# Substitutions in a minibinder directed at Cmr5

Target, the CRISPR type III-B/RAMP module-associated protein Cmr5: MVQNNLDYFCAEYGMEIAKCAKCKSDETTIQKSLGVLQEDGLFAFILYLESKNDACIKKEIAQLLNKVELTQNANEKNLRKNIQEITRNINDMFLAKDLIEKTLVYARYHAKALKDEEK

Starting binder, a 65-residue minibinder: MIRRIMRRLGIPESDWPAIEAAYRDKVREGRAYQFLMFLVGEARRKYDASDAVMREVKEEIARNQ

A model of the two together, with the target as the first chain:
């Protein structure tokens, strides 16, 4: 049983993703990638991020997966391969999906909160 | 409805217990639709589900939402 609070990690990495959102396009990428993950799966999700050339989201997701030990030495350049390997084990697949989803939800909340502070 | 969907997607019965357990958790959270759509999306790559089967299953899921 994992001793660490997984929700805490999702919140922390989500905050880091939100900090990288420098423009509306970055914020849209967070929202759309979440939808792709939820409706089209993990592989489609990573392909979408690659189409947007969004290194920050990929970096933070890789660090999250390393932190929870679903991957070893994942980074933004090898994330696709690591995602493919994760999906070979169905329980790992579901866990990765849930953690990435929660992280993106937190990223959206943090990004919205940052914009509200500008008011 | 989940077992019918899994059968139509070509999901081997060895994976059914894990999928059913995850589905039950998602139903409790009110996220059954999102989970089923995710499962259909993964079936293309993981279980070689055809586009026609995926479309038929997605339509069935939408009708029961």
């Amino acid at each position: 049983m994992v001793q660490n609070n997984l929700d805490y990690f999702c919140a922390e990495y989500g905050m880091e993703i939100a900090k990288c959102a420098k423009c509306k396009s970055d914020e849209t990428t967070i929202q759309k990638s979440l939808g792709v993950l939820q409706e089209d799966g993990l592989f489609a999700f990573i392909l979408y991020l690659e189409s947007k050339n969004d290194a920050c989201i990929k970096k933070e997701i890789a660090q999250l997966l390393n932190k929870v030990e679903l991957t070893q030495n994942a980074n933004e350049k090898n994330l696709r391969k690591n995602i493919q390997e994760i999906t070979r084990n169905i329980n790992d697949m579901f866990l990765a999906k849930d953690l990435i989803e929660k992280t993106l939800v937190y990223a959206r909340y943090h990004a919205k909160a940052l914009k509200d502070e500008e008011k | 409805m989940i077992r019918r969907i899994m059968r139509r997607l070509g999901i081997p019965e060895s994976d059914w217990p894990a999928i059913e357990a995850a589905y039950r958790d998602k139903v409790r959270e009110g996220r059954a639709y999102q989970f089923l759509m995710f499962l259909v999306g993964e079936a293309r790559r993981k279980y070689d589900a055809s586009d026609a089967v995926m479309r038929e299953v997605k339509e069935e899921i939408a009708r029961n939402q």

The site is a largely helical surface of Cmr5. Binder helix 2 lies against target I90 and F94 and reaches the charged pair K97 and D98. Binder helix 3 contacts target Q38, G41 to F43, T87, M93, F94 and K97.

All structures and binding effects described here are computed rather than measured. Each mutant is built on and compared with the reference, the best design up to that point.

## F38W

Binder F38 rests on target G41, M93, F94 and K97, and shares a backbone hydrogen bond with target Q38. Versus the reference, F38W is predicted to bind worse. The mutant has no reliable bound model. The larger indole may fit poorly where the phenyl ring sits.

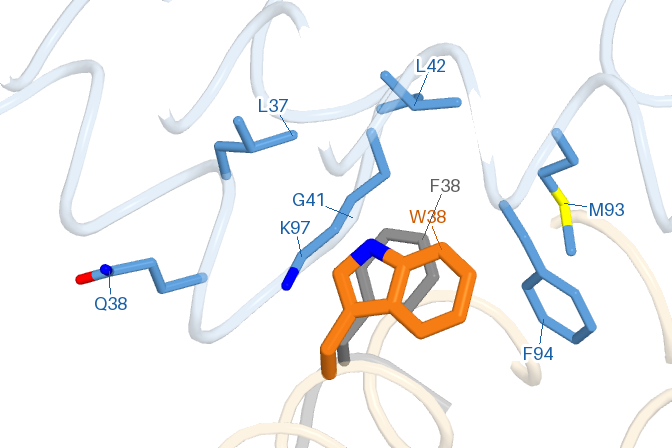
F38W near target G41, M93, F94 and K97, with the old side chain gray, the new one orange and target residues blue. Only one of the repeated predictions is pictured each time, with dashes for its possible hydrogen bonds; the text counts only contacts that most of the models share.

## K26L

Binder K26, in helix 2, forms a salt bridge with target D98 but lies near the like charge of K97. The K26L mutant is expected to show much weaker binding than the reference. Its placement on the target is uncertain. Leucine can neither pair charges nor hydrogen-bond through its side chain, which probably ill suits this polar patch.

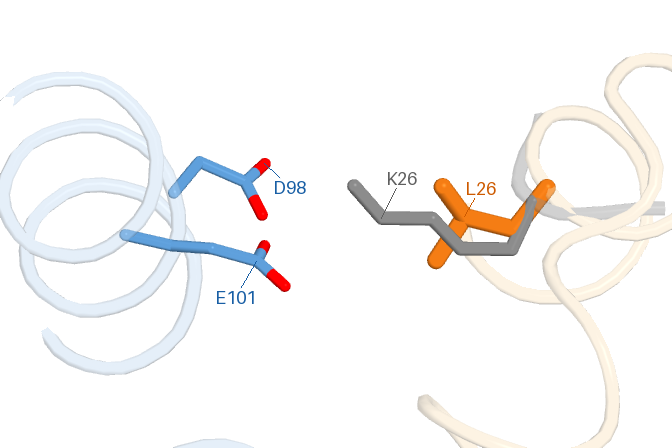
K26L overlaid on the reference pose, with target D98 and E101.

## A22M

Binder A22, in helix 2, sits against target F94. If we introduce A22M, we expect looser binding. Methionine still touches F94, but binder F38 loses its backbone hydrogen bond to target Q38. The longer side chain may disturb how the helices settle onto the target.

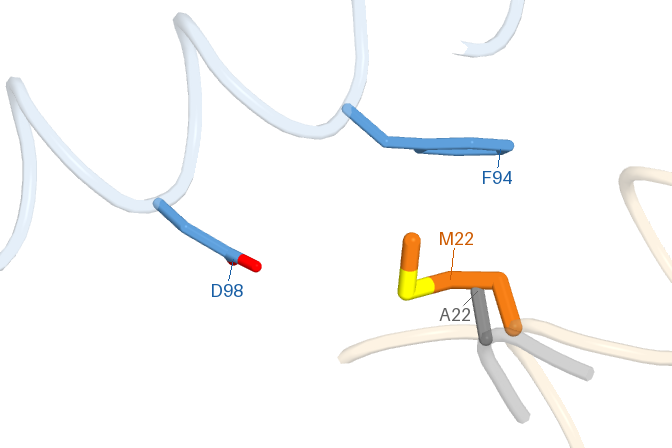
A22M with target F94 and D98.

## F35L

Binder F35 contacts target F94 from helix 3. If F35L is applied, predicted binding goes up, and the mutant becomes the reference. Leucine keeps the F94 contact, while binder A18 now reaches target I90 and binder K46 reaches target M93. The smaller hydrophobe may allow closer seating. The backbone bond from binder F38 to target Q38 disappears here too, so it seems dispensable.

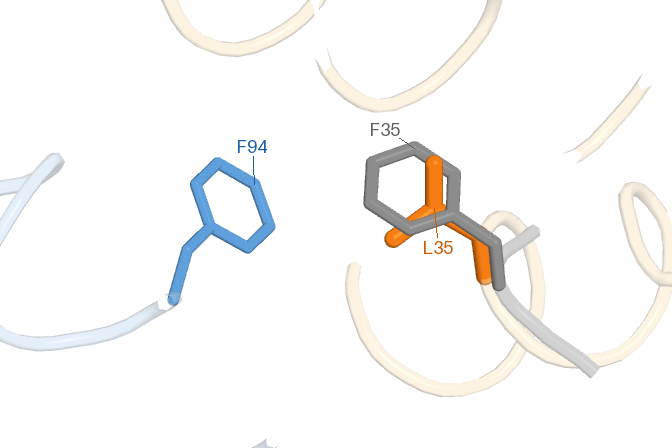
F35L with target F94.

## A22G

Glycine removes the methyl group that binder A22 presents to target F94. Versus the reference, A22G is predicted to bind far worse. G22 only grazes F94, and binder I19, M37 and K46 lose contact with target F94, E39 and M93, respectively. New hydrogen bonds from binder Q34 to target K97 and E101 do not compensate. Lost packing and glycine's low helix propensity probably both contribute.

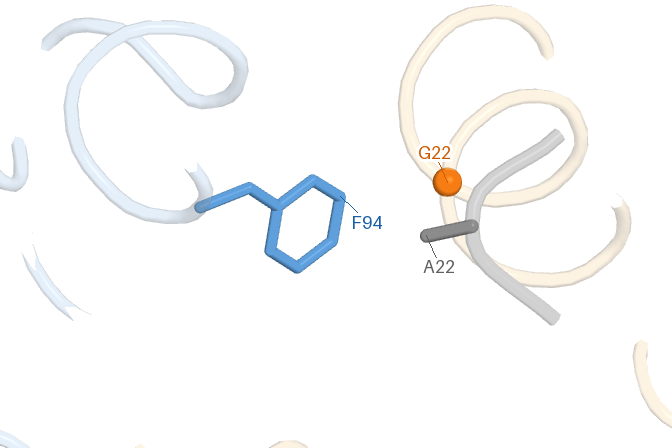
A22G with target F94.

## I19F and F38L

Binder I19 lies on target I90 and F94, while binder F38 contacts target G41, L42, M93, F94 and K97. The double mutant is expected to show much weaker binding than the reference. No dependable complex emerges. Phenylalanine could crowd position 19 and leucine could underfill position 38, but the effects cannot be separated.

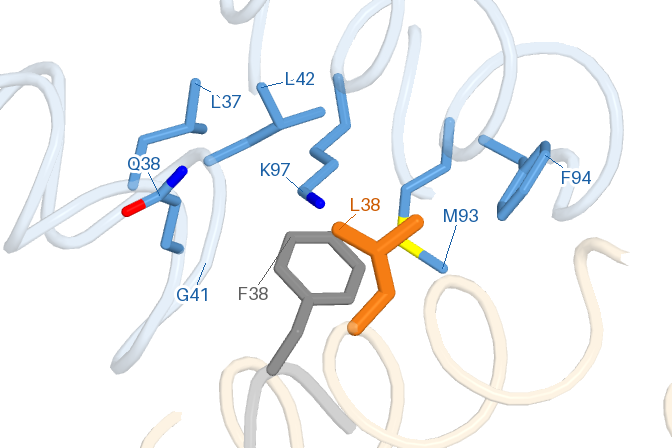
F38L with target G41, L42, M93, F94 and K97.

## F38R and E42Q

Binder E42, a turn beyond F38, shares its contacts with target G41 and M93 and hydrogen-bonds to the backbone of target L42. If we introduce F38R and E42Q, we expect much looser binding. The bound arrangement is unresolved. Arginine would bring positive charge into a largely nonpolar spot beside target K97, although the glutamine may also matter.

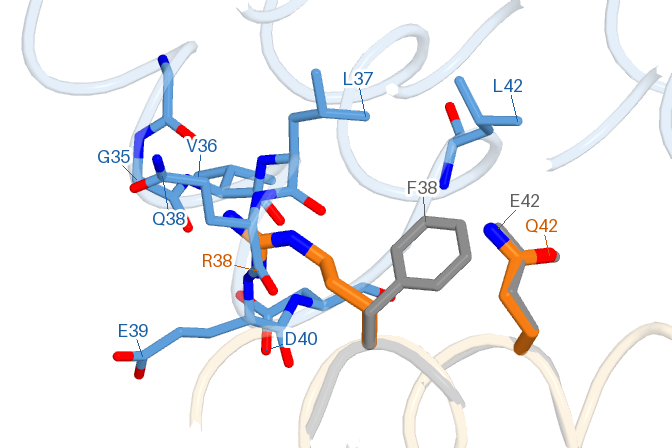
F38R and E42Q overlaid on the reference pose, with target L37, Q38, E39, D40 and L42.

## D15K

Binder D15, in helix 2, touches target I90. If D15K is applied, predicted binding drops sharply. The mutant cannot be placed with confidence. The I90 contact alone does not explain this; the charge reversal might be unfavorable near target R88, or might disturb the binder's own helix.

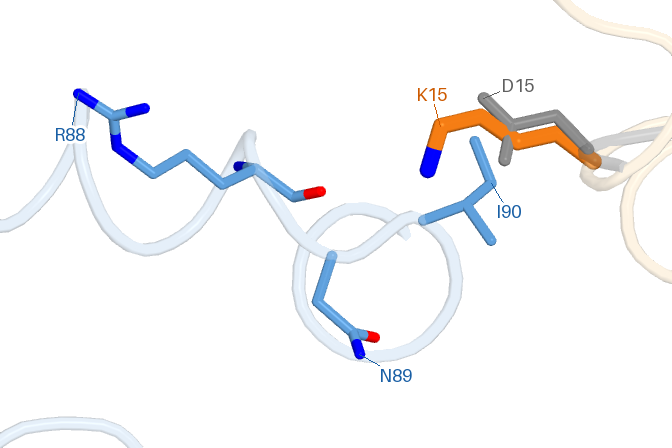
D15K overlaid on the reference pose, with target R88, N89 and I90.

## K26H

Binder K26 is attracted by target D98 and opposed by the neighboring K97. Versus the reference, K26H is predicted to bind better, and it is carried forward. Histidine trades the salt bridge for a hydrogen bond to target K97. Elsewhere, binder R31 comes near that lysine and binder F38 loses contact with target L42. Mostly neutral yet polar, histidine plausibly relieves repulsion at position 26 while offering a bond that leucine cannot.

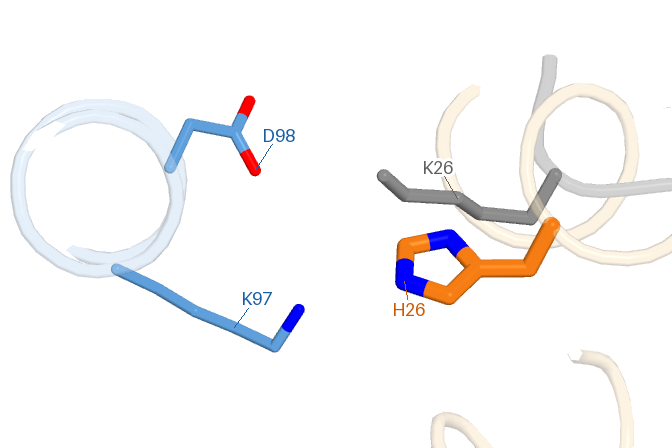
K26H with target K97 and D98.

## F38Q and K46Y

Binder F38 now contacts target L37, G41, M93, F94 and K97. Binder K46 hydrogen-bonds to the backbone of target T87 and leans on M93. The double mutant is expected to show far weaker binding than the reference. Its modelled position is unreliable. Loss of the aromatic ring at 38, the lysine at 46, or both could be responsible.

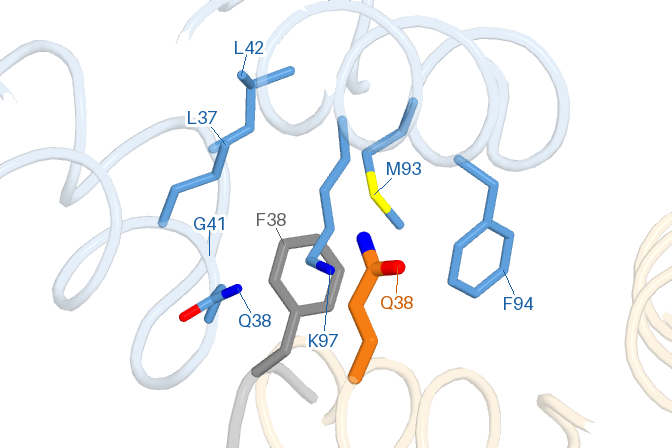
F38Q with target L37, G41, M93, F94 and K97.

## V40A and R45Y

In helix 3, binder V40 has no persistent target contact, whereas R45 lies against target F43. If we introduce V40A and R45Y, we expect tighter binding, and both enter the reference.

A40 likewise has no lasting contact, and Y45 keeps F43. Binder F38 regains target L42, while binder E42 and K58 gain hydrogen bonds to the backbones of target F43 and E39, respectively. Aromatic packing may suit F43, and alanine may favor the helix, but neither substitution is tested alone.

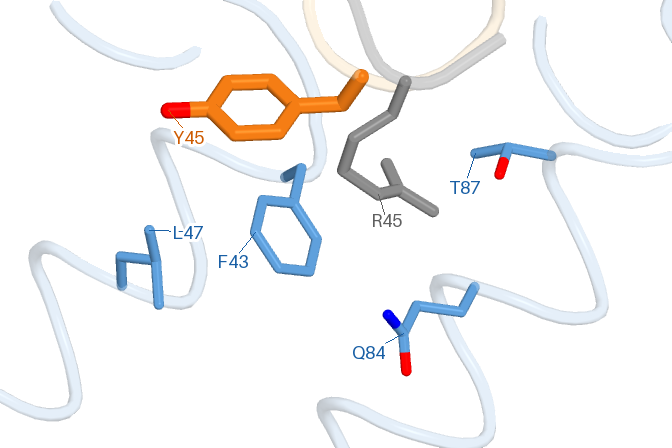
R45Y with target F43, L47, Q84 and T87.

## K58Y

Binder K58, in helix 4, hydrogen-bonds to the backbone of target E39 and forms a salt bridge with D40. If K58Y is applied, predicted binding goes down. Tyrosine finds no stable partner, and binder K46 loses target M93. This acidic stretch seems to favor a flexible, positively charged side chain.

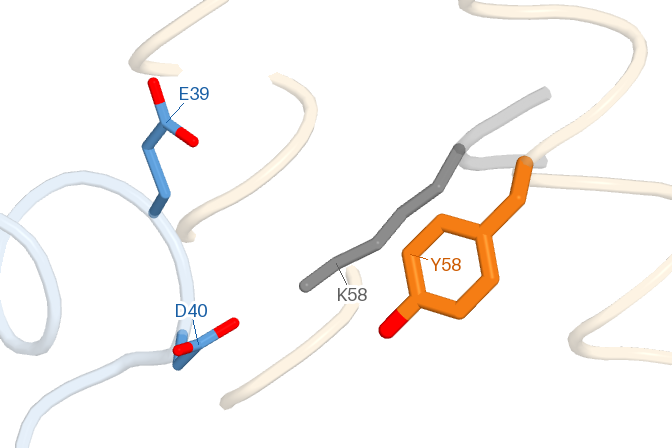
K58Y with target E39 and D40.

## F38I and E42D

Binder F38 contacts target L37, G41, L42, M93 and K97. Binder E42 bonds to the backbone of target L42 and F43 and touches L42 and M93. Versus the reference, F38I with E42D is predicted to bind far worse. No credible binding mode is found. Both replacements are shorter, and aspartate is less helix-favoring, so either could weaken this central contact.

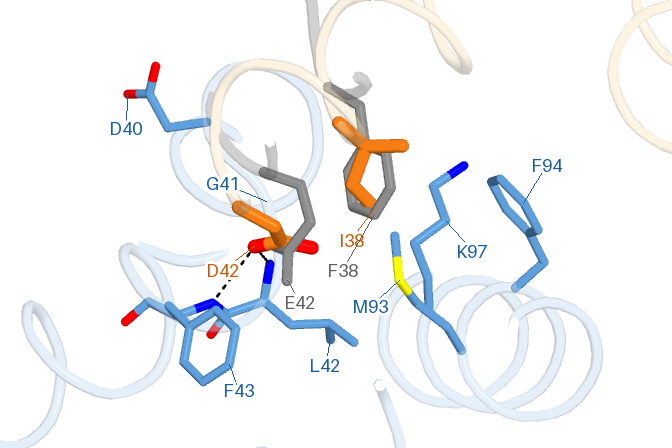
F38I and E42D with target G41, L42, F43, M93 and K97.

## A22L

Leucine replaces the small binder A22 facing target F94. The A22L mutant is predicted to show weaker binding than the reference. L22 keeps the contact, but binder I19 loses target F94 and binder Q34 loses target Q38. Binder R31, F38 and Y45 gain contacts with target D98, F94 and A44, respectively, suggesting a shifted interface. Given the methionine and glycine results, alanine appears to be the best-fitting size.

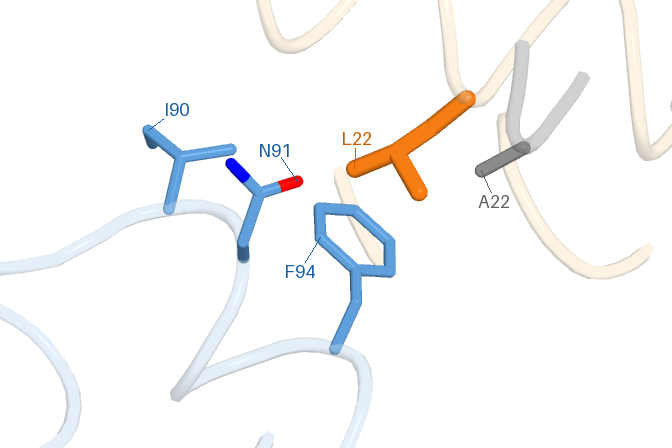
A22L with target I90, N91 and F94.

## K58G

Glycine removes the side chain that links binder K58 to target E39 and D40. If we introduce K58G, we expect looser binding. G58 holds no lasting contact, binder E42 loses its bond to target F43, and binder K46 loses target M93. That large and minimal replacements both fare worse points to the lysine's own interactions.

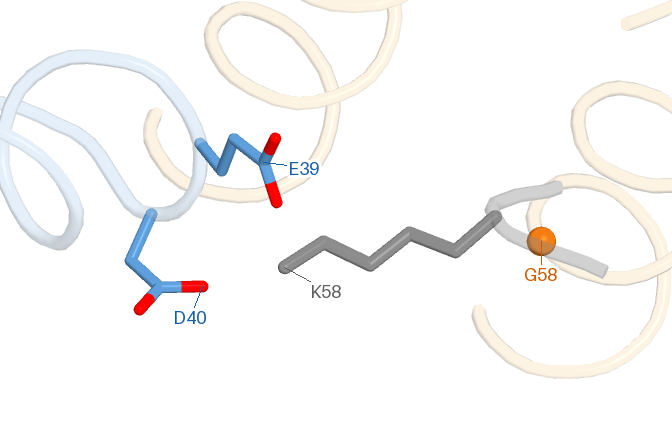
K58G with target E39 and D40.

## F38Y

Tyrosine adds a hydroxyl to the binder F38 ring, which contacts target L37, G41, L42, M93 and K97. If F38Y is applied, predicted binding goes down. Y38 retains only G41, M93 and K97. Binder Q34 shifts its hydrogen bond from target Q38 to E101, binder M37 loses target E39, and binder E42 loses its bond to target F43. As with tryptophan, there seems to be little room for a larger, more polar aromatic.

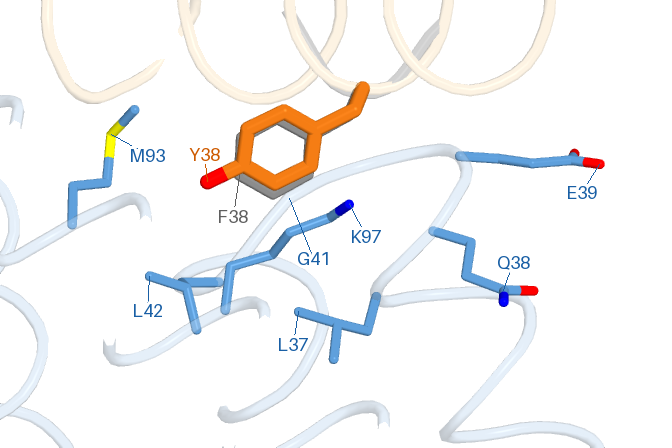
F38Y with target L37, G41, L42, M93 and K97.

## E42M

Binder E42 combines hydrogen bonds to the backbone of target L42 and F43 with packing against L42 and M93. Versus the reference, E42M is predicted to bind about equally well, and glutamate is retained. Methionine lies against target G41, L42, F43, T87 and M93, while binder Q34 loses its hydrogen bond to target Q38. Broader nonpolar contact apparently offsets the missing polar bonds.

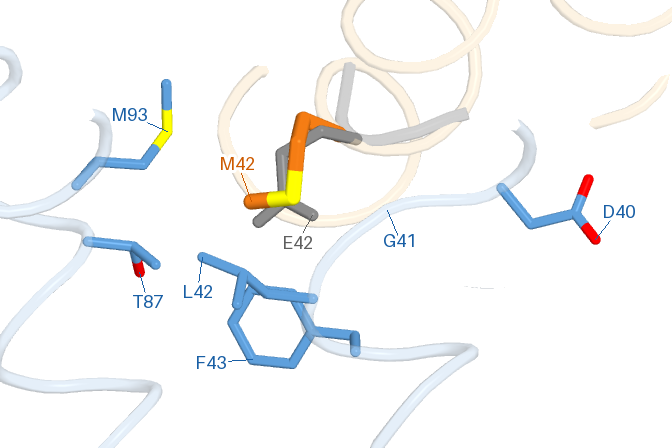
E42M with target G41, L42, F43, T87 and M93.

## F38H and E42S

Binder F38 and E42 together cover target L37, G41 to F43, M93 and K97. The double mutant is expected to show much weaker binding than the reference. H38 hydrogen-bonds to the backbone of target L37 and Q38 and touches G41 and K97, but loses L42 and M93. S42 touches only M93. Binder Q34 switches its hydrogen bond from target Q38 to E101, and binder K46 gains target I90. The smaller, polar pair probably covers the site too poorly, though the share of each is unknown.

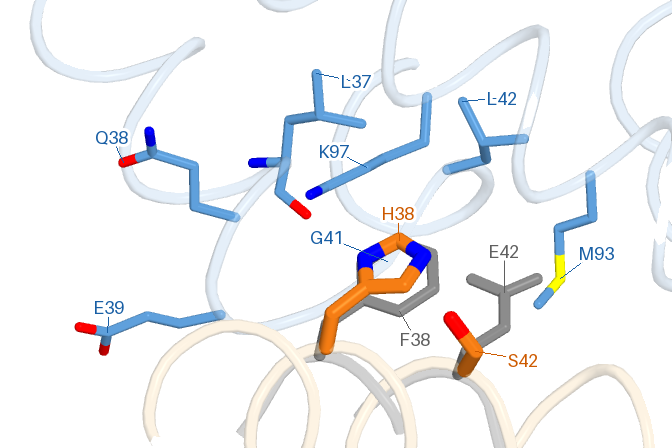
F38H and E42S with target L37, Q38, G41, L42, M93 and K97.

## A18S and H26D

In helix 2, binder A18 touches target I90 and binder H26 hydrogen-bonds to target K97. If we introduce A18S and H26D, we expect looser binding. S18 keeps I90 and adds a hydrogen bond to target N91, but D26 has no sustained contact. Binder R31 moves away from target K97 and loses a salt bridge with E101. Aspartate may be too short or repelled by target D98, although a cost from serine cannot be excluded.

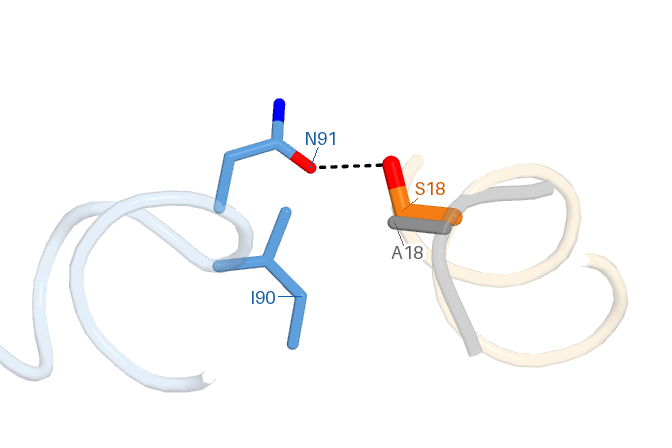
A18S with target I90 and N91.

## The resulting design

The best design carries K26H, F35L, V40A and R45Y. It is predicted to bind far better than the starting binder, with a confidently modelled interface.

Final binder: MIRRIMRRLGIPESDWPAIEAAYRDHVREGRAYQLLMFLAGEARYKYDASDAVMREVKEEIARNQ

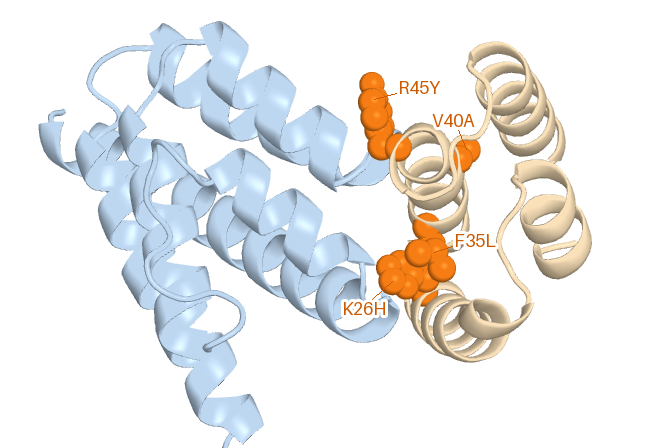
The final complex, with the target pale blue, the binder pale orange and side chains that differ from the start as orange spheres.

## What Cmr5 asks of a binder

The predictions favor closely fitted nonpolar side chains at the center. Binder position 38 prefers phenylalanine against target L37, G41, L42, M93 and K97; tryptophan and tyrosine fare worse, as does every double mutant that replaces it. Target I90 and F94 are covered by binder A18, I19, A22 and L35. Position 22 favors alanine over both glycine and bulkier residues, and position 35 favors leucine over phenylalanine.

Binder position 42 accepts a long side chain that either bonds to the target backbone, like glutamate, or packs broadly, like methionine. Tyrosine at 45 appears compatible with target F43, with support only in combination with A40.

Around the edge, the predictions favor histidine at binder position 26 beside target K97, lysine at 58 beside target E39 and D40, and retention of binder D15. They disfavor leucine at 26, lysine at 15 and removal of the lysine at 58. A new hydrogen bond is no assurance of better predicted binding, especially when central packing is lost.